Substitutions in a nanobody designed against a MafI family immunity protein

Target, a MafI family immunity protein from Suttonella indologenes: MMIARIVRNLKIKNKLLFIFDKYKEQFSKTDLPYFINDEIELVEYGEYAIALENFCSNLYEFNVKIFQEDLEIIKECATLMKLKEETWNFIETI

Starting nanobody, numbered sequentially along its chain: QVQLVESGGGLVQPGGSLRLSCAASGFTISTAFMSWVRQAPGEGFEWVSSISRFGNIYDGDSAKGRFTTSRDDAKNTLYLQMSNLQPEDTGVYYCATFQYYPGGRGRVSWGQGTQVTVSS

Modelled complex:
């Protein structure tokens, strides 16, 4: 049903925006200072899976560690979007 | 220097199959987000499918049920297996990769394309 899909998409969007805002400052100090702005734009256009994948990829590239609670949010979003565990299983926590 | 070279196109009858290849150089394909994009005569570009560095596959409407994207990391090559081809699939097929550049925003690099023609 369309309503259930709308609620799931809104839940994913809000969770991604929360995580992206929380870690934006760390990425602003890297070689990709506008990276999080690009990911927020993707989320605004409804490209949640691509945005999450890009975020996880750059956690790896820049060796960024995150809080355990934030990793759980990433896992939940990845599961809802049916992404492979390899998307997040390398992420290190603080 | 990033370089993408597509091959495997040709003339095929409706219902036929083709496998396209995209040989990549100047970067490691398994670290990149790779896409297939096509352009029919007189039309704009249409996204066909993508594969992420993690192996997640994203299919556009035209690809679902008929086309399969894969890659061979040892050969640094992206593939598109096309089946049940129809005249509407005629066009130039491009391999593309998204890359981040230091100090800038992400950009897409393109190959030169390979022609697919589906005709009786």
């Amino acid at each position: 049903m369309m309503i259930a899909r709308i609620v799931r998409n809104l839940k994913i969007k809000n969770k991604l925006l929360f995580i992206f805002d929380k870690y934006k400052e760390q990425f602003s100090k890297t070689d990709l200072p506008y990276f999080i702005n690009d990911e927020i734009e993707l989320v605004e256009y409804g490209e949640y899976a691509i945005a999450l994948e890009n975020f996880c990829s750059n956690l790896y590239e820049f060796n960024v560690k995150i809080f355990q609670e934030d990793l759980e949010i990433i896992k939940e979003c990845a599961t809802l979007m049916k992404l492979k565990e390899e998307t997040w299983n390398f992420i290190e926590t603080i | 220097q990033v370089q993408l070279v597509e091959s495997g196109g040709g003339l095929v009858q409706p219902g036929g199959s083709l496998r396209l290849s995209c040989a990549a150089s100047g970067f490691t394909i398994s670290t990149a987000f790779m896409s297939w994009v096509r352009q029919a005569p007189g039309e704009g570009f249409e996204w066909v499918s993508s594969i992420s560095r993690f192996g997640n596959i994203y299919d556009g409407d035209s690809a679902k049920g008929r086309f399969t994207t894969s890659r061979d990391d040892a050969k640094n090559t992206l593939y598109l297996q096309m089946s049940n081809l129809q005249p509407e699939d005629t066009g130039v097929y491009y391999c593309a990769t998204f890359q981040y550049y230091p100090g800038g925003r992400g950009r897409v690099s393109w190959g030169q394309g390979t022609q697919v023609t589906v005709s009786s």

None of these binders has been made or assayed; structures and outcomes alike are computed.

Should S52R+G55L+R105E go into the affinity-maturation round? The binder's Ser52 hydrogen-bonds to target Glu53, Gly55 grazes target Lys84, and Arg105 forms a salt bridge with target Asp38.

Prediction: No; it seems to undermine binding badly, so the starting design remains the parent sequence, the one each variant is built from. No reliable pose emerges. Glutamate could repel target Asp38, though any of the three substitutions may be responsible.

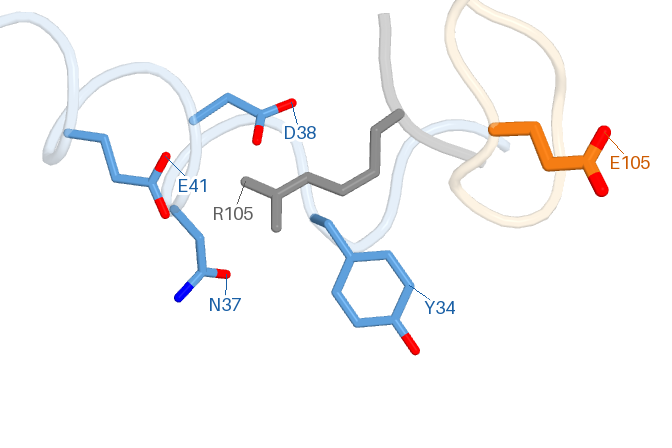
R105E, overlaid on the parent's pose, with the old side chain gray, the new one orange, and target Tyr34, Asn37, Asp38 and Glu41 blue. Throughout, dashed lines are the polar contacts of just the one model drawn; the text follows the consensus of the predictions, so the two can differ.

Does F33I+R53T+G106N weaken or strengthen predicted binding? The binder's Phe33 rests on target Ile50, Arg53 hydrogen-bonds to target Ser57 and pairs with target Glu61, and Gly106 brushes target Asp38.

Prediction: It weakens it greatly, and the parent sequence stays. The variant cannot be placed with confidence, and the three effects cannot be separated.

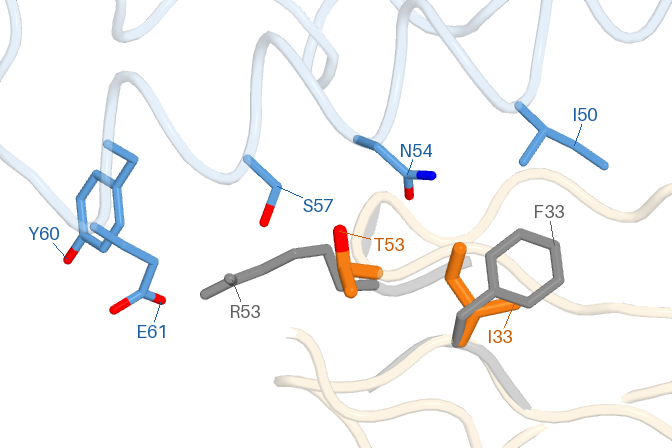
R53T and F33I, overlaid on the parent's pose, with target Ile50, Asn54, Ser57, Tyr60 and Glu61.

Would you expect F33D to loosen this binder's hold? It replaces the ring lying against target Ile50 with a short acidic side chain.

Prediction: Yes, it loosens sharply, and the variant is set aside. There is no dependable pose to inspect, but trading hydrophobic packing for a charge is plausibly costly in this sequence.

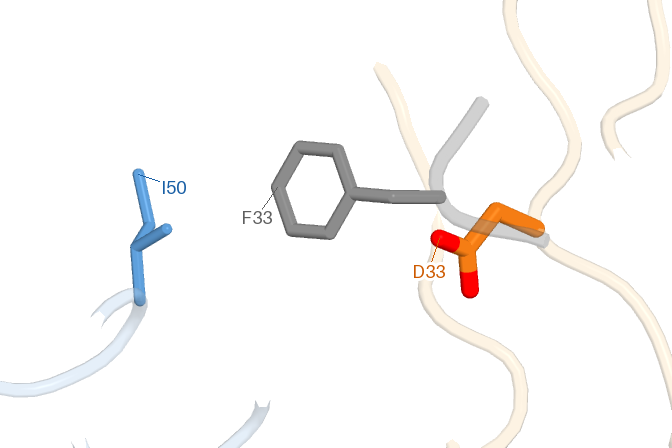
F33D beside target Ile50.

Should S52G+F54G+V108R go forward into maturation? The binder's Ser52 bonds to target Glu53, and Phe54 lies against the target's Glu53, Cys56, Ser57, Glu86, Thr87 and Phe90. Binder Val108 has no consistent partner.

Prediction: No; it seems to undermine binding. The binding geometry becomes uncertain. The glycines remove a hydroxyl and a broad aromatic surface, which may contribute, although the arginine arrives with them.

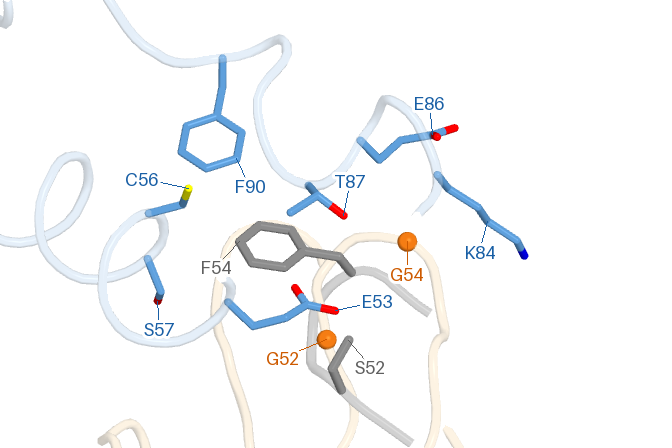
F54G and S52G with target Glu53, Cys56, Ser57, Lys84, Glu86, Thr87 and Phe90.

Does V108R by itself weaken or strengthen modelled binding? This valine, in the binder's CDR3 loop, makes no lasting contact with the target.

Prediction: It weakens it severely, so the parent sequence is unchanged. No trustworthy pose results, and since the valine has no contact to lose, the contacts do not explain the drop.

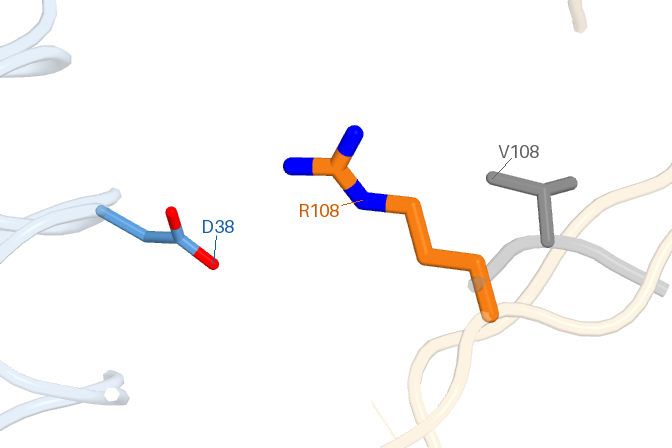
V108R with target Asp38.

Would you expect F33D+Y100F+V108R to loosen the hold? The binder's Phe33 sits on target Ile50 and its Val108 has no regular partner, while its Tyr100 leans on the target's Leu32 and Phe35 and hydrogen-bonds to target Glu39.

Prediction: No, it tightens it greatly, and this variant becomes the parent sequence. Asp33 still touches target Ile50 and hydrogen-bonds to target Asn54. Phe100 nestles among the target's Leu32, Phe35, Asp38 and Asn54. Arg108 lies against target Tyr45 and forms a salt bridge with target Glu47.

The whole nanobody shifts. Its Ser35 and Ser50 now hydrogen-bond to target Glu47, which its framework Trp47 also touches, while its Arg53 leaves target Ser57 and Glu61 and its Phe54 leaves target Glu86. F33D and V108R each fare very poorly alone, and Y100F is not tried alone, so the credit belongs to the combination, which probably favors a different seating on the target.

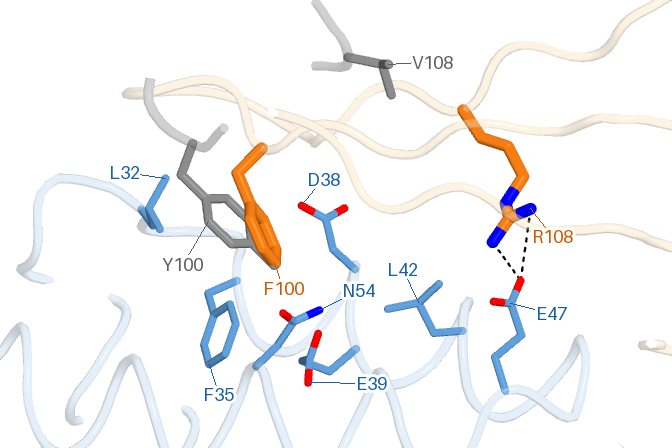
Y100F and V108R with target Leu32, Phe35, Asp38, Glu39, Leu42, Glu47 and Asn54.

Does G106L belong in the affinity-maturation round? Gly106, in CDR3, hydrogen-bonds through its backbone to target Asp38.

Prediction: No; it seems to cost a great deal of binding. Leu106 keeps the backbone bond and adds packing against target Asp38 and Leu42. However, binder Phe98 comes away from that aspartate, and binder Arg105 loses its contact with target Asn37 and its salt bridge to target Glu41. Making room for a side chain probably disturbs the rest of the loop.

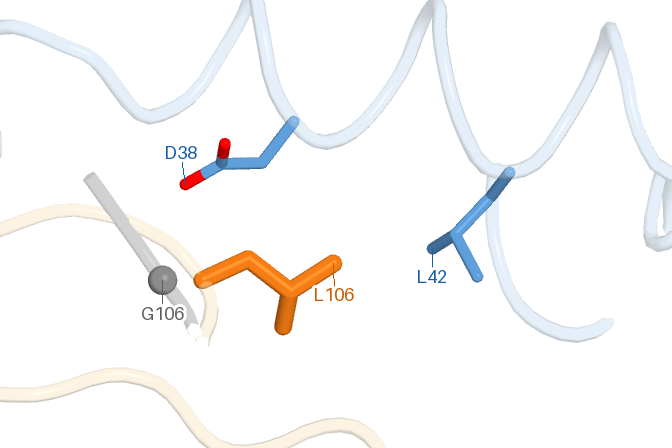
G106L with target Asp38 and Leu42.

Does Y101N weaken or strengthen computed binding? The binder's Tyr101, also in CDR3, only skims target Leu32.

Prediction: Neither; it is about steady, and the parent sequence keeps tyrosine. Asparagine touches the same leucine just as lightly, which suggests that the ring does little for the interface.

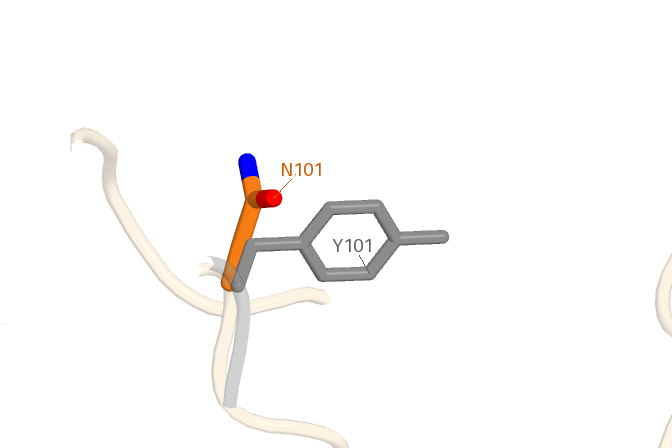
Y101N, with no target residue near enough to draw.

Would you expect R108Y to loosen the nanobody's grip? Its Arg108 rests against target Tyr45 and pairs with target Glu47.

Prediction: Yes, it loosens markedly, and arginine stays. The variant has no convincing pose. Tyrosine can pack but carries no positive charge, so the missing salt bridge is a likely cause.

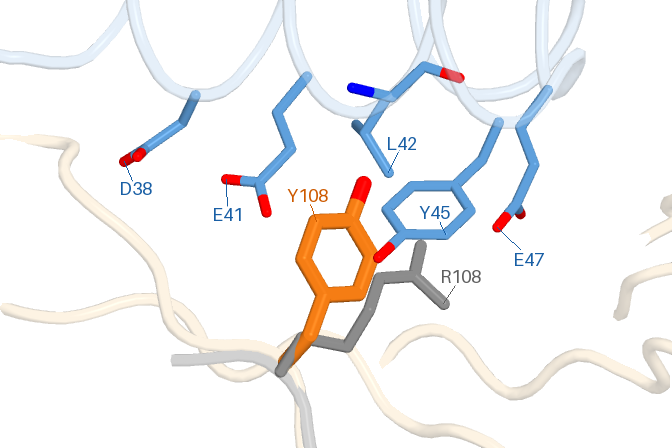
R108Y, overlaid on the parent's pose, with target Asp38, Glu41, Leu42, Tyr45 and Glu47.

Should G106R go into the maturation round? It puts a long, positive side chain where the binder's glycine backbone bonds to target Asp38.

Prediction: No; it seems to reduce binding. Arg106 swaps that bond for a salt bridge with target Glu39, and binder Phe98 reaches target Glu41. Meanwhile the binder's Phe100 loses target Asn54, its Gly103 loses a backbone bond to target Asp31, and its Arg105 loses target Asn37. As with leucine, a local gain appears to come at the neighbors' expense.

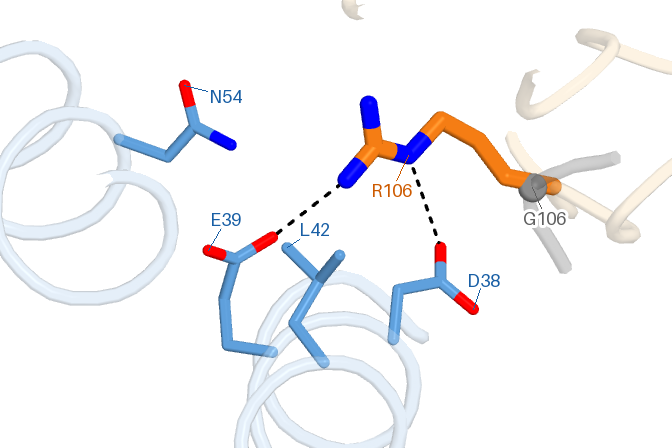
G106R with target Asp38, Glu39, Leu42 and Asn54.

Does S52M weaken or strengthen predicted binding? Ser52, in the binder's CDR2, hydrogen-bonds to target Glu53.

Prediction: It weakens it drastically, and serine is retained. No clear pose is found. Methionine lacks the hydroxyl that suits a carboxylate partner, and it may also be too long for the space.

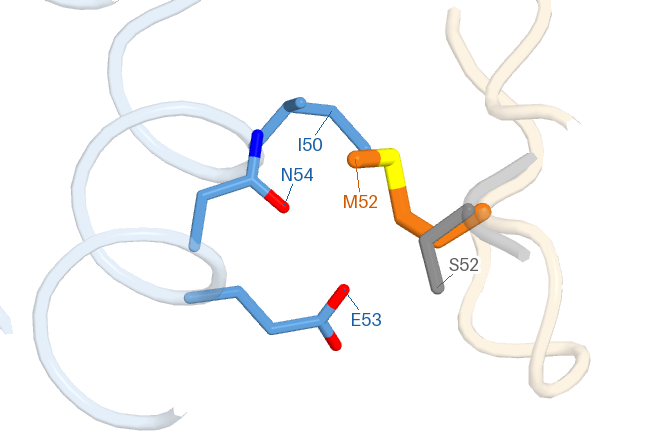
S52M, overlaid on the parent's pose, with target Ile50, Glu53 and Asn54.

Would you expect D33Q to loosen the hold? Asp33, in the binder's CDR1, touches target Ile50 and hydrogen-bonds to target Asn54.

Prediction: No, it tightens it, and Gln33 enters the parent sequence. Glutamine keeps both contacts. Binder Ser52 takes over from binder Ser50 against target Ile50, and binder Arg53 moves its hydrogen bond from target Asn54 to target Asn58. A neutral amide probably suits this acidic surface better than a carboxylate, since it can hydrogen-bond without being repelled.

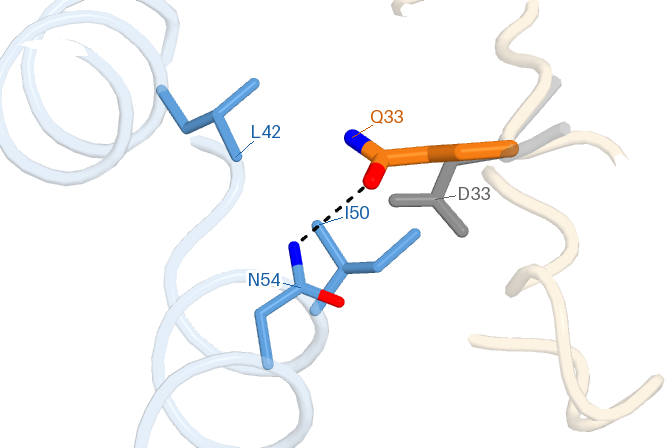
D33Q with target Leu42, Ile50 and Asn54.

Should S35D be taken into affinity maturation? The binder's Ser35, in CDR1, hydrogen-bonds to target Glu47.

Prediction: No; it seems to undermine binding heavily. The variant has no well-defined placement. Aspartate would put a negative charge where the glutamate had a hydrogen-bond donor, so repulsion is the likely reason.

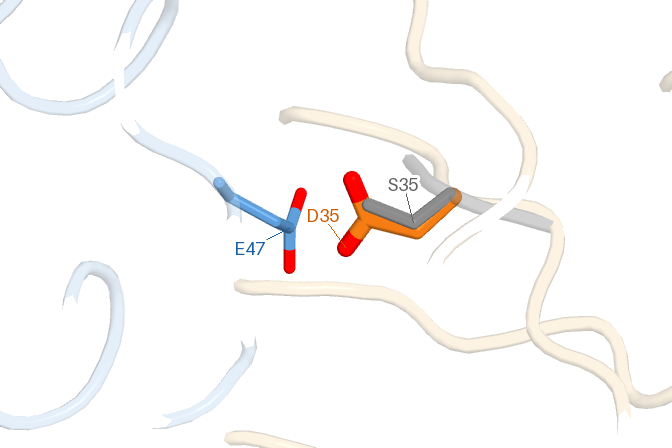
S35D, overlaid on the parent's pose, with target Glu47.

Does Y58L+F100W+R105W weaken or strengthen modelled binding? Binder Tyr58 covers the target's Ala49, Ile50, Glu53 and Leu83 and hydrogen-bonds to that glutamate. Binder Phe100 meets the target's Leu32, Phe35, Asp38 and Asn54. Binder Arg105 runs along target Tyr34 and Asn37 and bridges to target Asp38 and Glu41.

Prediction: It weakens it greatly, and the parent sequence stands. The pose is unresolved. A lost hydroxyl, a lost charge and two bulky new rings could each matter, and none can be singled out.

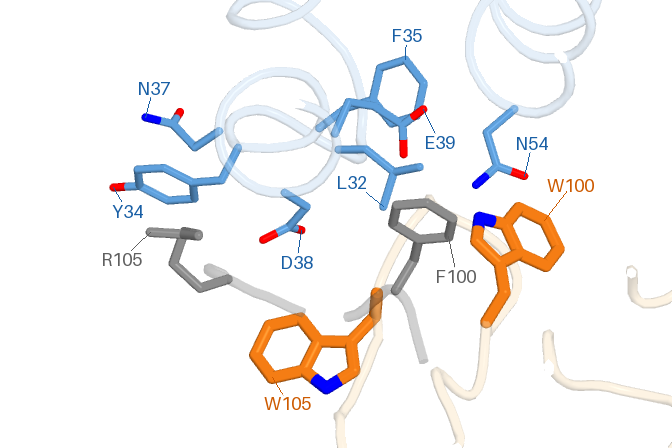
F100W and R105W, overlaid on the parent's pose, with target Leu32, Tyr34, Phe35, Asn37, Asp38, Glu39 and Asn54.

Would you expect F100H to loosen this binder's hold? It puts a smaller, polar ring where phenylalanine contacts the target's Leu32, Phe35, Asp38 and Asn54.

Prediction: No, the hold is essentially unchanged, and phenylalanine remains. His100 keeps all of those partners except Asn54 and hydrogen-bonds to target Glu39, while binder Arg53 regains its bond to target Asn54. The new polar contacts may offset the reduced packing.

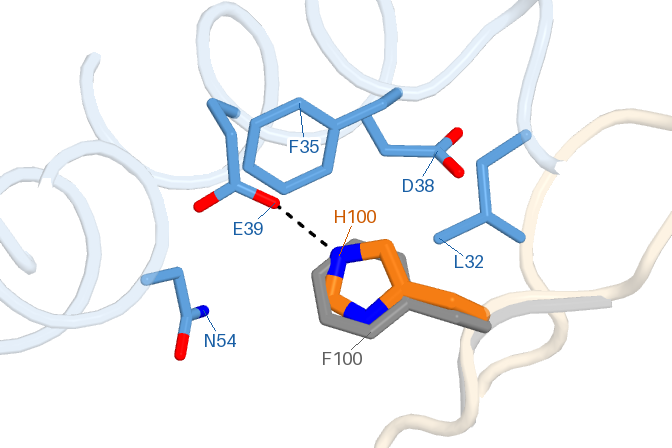
F100H with target Leu32, Phe35, Asp38, Glu39 and Asn54.

Should S35T+N56S+R105L go into the affinity-maturation round? The binder's Ser35 bonds to target Glu47 and its Asn56 to target Glu53. Its Arg105 lies against target Tyr34 and Asn37 and pairs with target Asp38 and Glu41.

Prediction: No; it seems to damage binding severely. No credible pose appears. Leucine cannot form arginine's salt bridges, but the two subtler substitutions may share the blame.

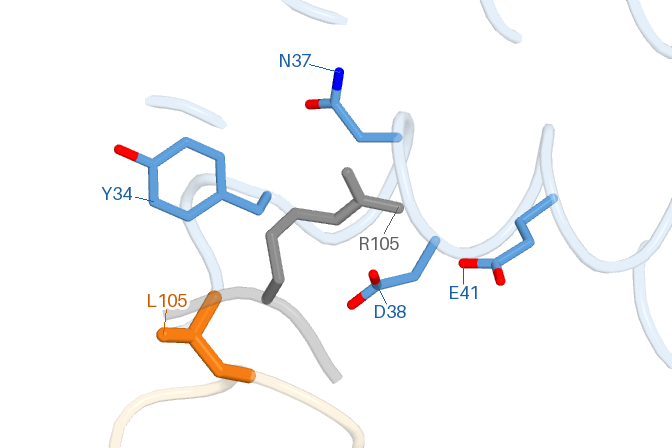
R105L, overlaid on the parent's pose, with target Tyr34, Asn37, Asp38 and Glu41.

With Gln33 now in the binder, does R108Y weaken or strengthen predicted binding? Arg108 still contacts target Tyr45 and bridges to target Glu47.

Prediction: It weakens it sharply once more, leaving no reliable pose, and arginine is kept. The same result in both backgrounds suggests that this seating depends on the charge pair.

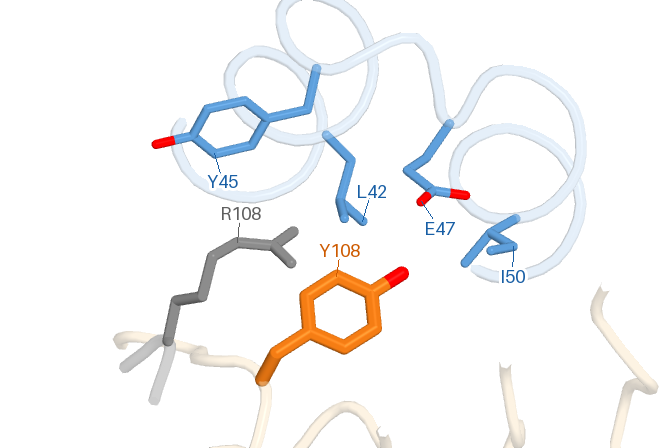
R108Y with target Leu42, Tyr45, Glu47 and Ile50.

The best design overall carries F33Q+Y100F+V108R and is predicted to bind far better than the start, with a confidently modelled interface: QVQLVESGGGLVQPGGSLRLSCAASGFTISTAQMSWVRQAPGEGFEWVSSISRFGNIYDGDSAKGRFTTSRDDAKNTLYLQMSNLQPEDTGVYYCATFQFYPGGRGRRSWGQGTQVTVSS

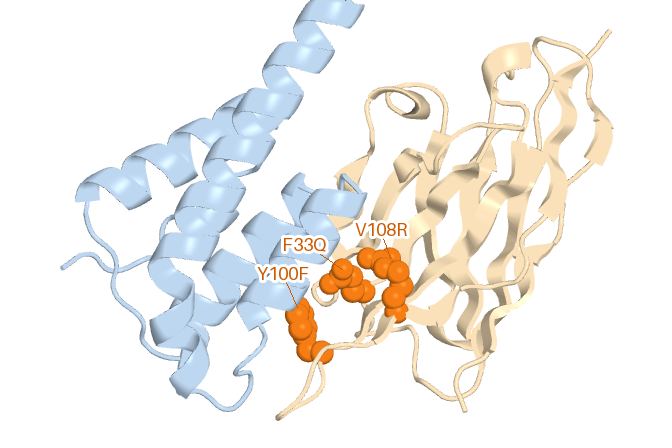
The final complex, with the target pale blue, the binder pale orange, and the side chains that differ from the start as orange spheres.

So what does this target want from a binder? The predictions favor positive charges and hydrogen-bond donors placed against its acidic face. Target Glu47 takes the binder's Arg108 and the small hydroxyls of Ser35 and Ser50. Target Glu53 takes hydrogen bonds from the binder's Ser52, Asn56 and Tyr58, and target Asp38 and Glu41 pair with binder Arg105.

Around these, the predictions favor neutral, polar glutamine at binder position 33, a modest ring such as phenylalanine or histidine at 100, and glycine at 106, while 101 tolerates asparagine. The binder's Trp47, Phe54, Phe98 and Trp110 supply further aromatic packing, though none is varied alone.

They disfavor an acid at binder position 35, a long side chain at 52, bulk at 106, and giving up Arg108 once it pairs with the target. Every variant that replaces Arg105 also fares badly, though always alongside other changes. These preferences depend on context, since two substitutions predicted to be harmful alone are part of the combination with the largest predicted gain.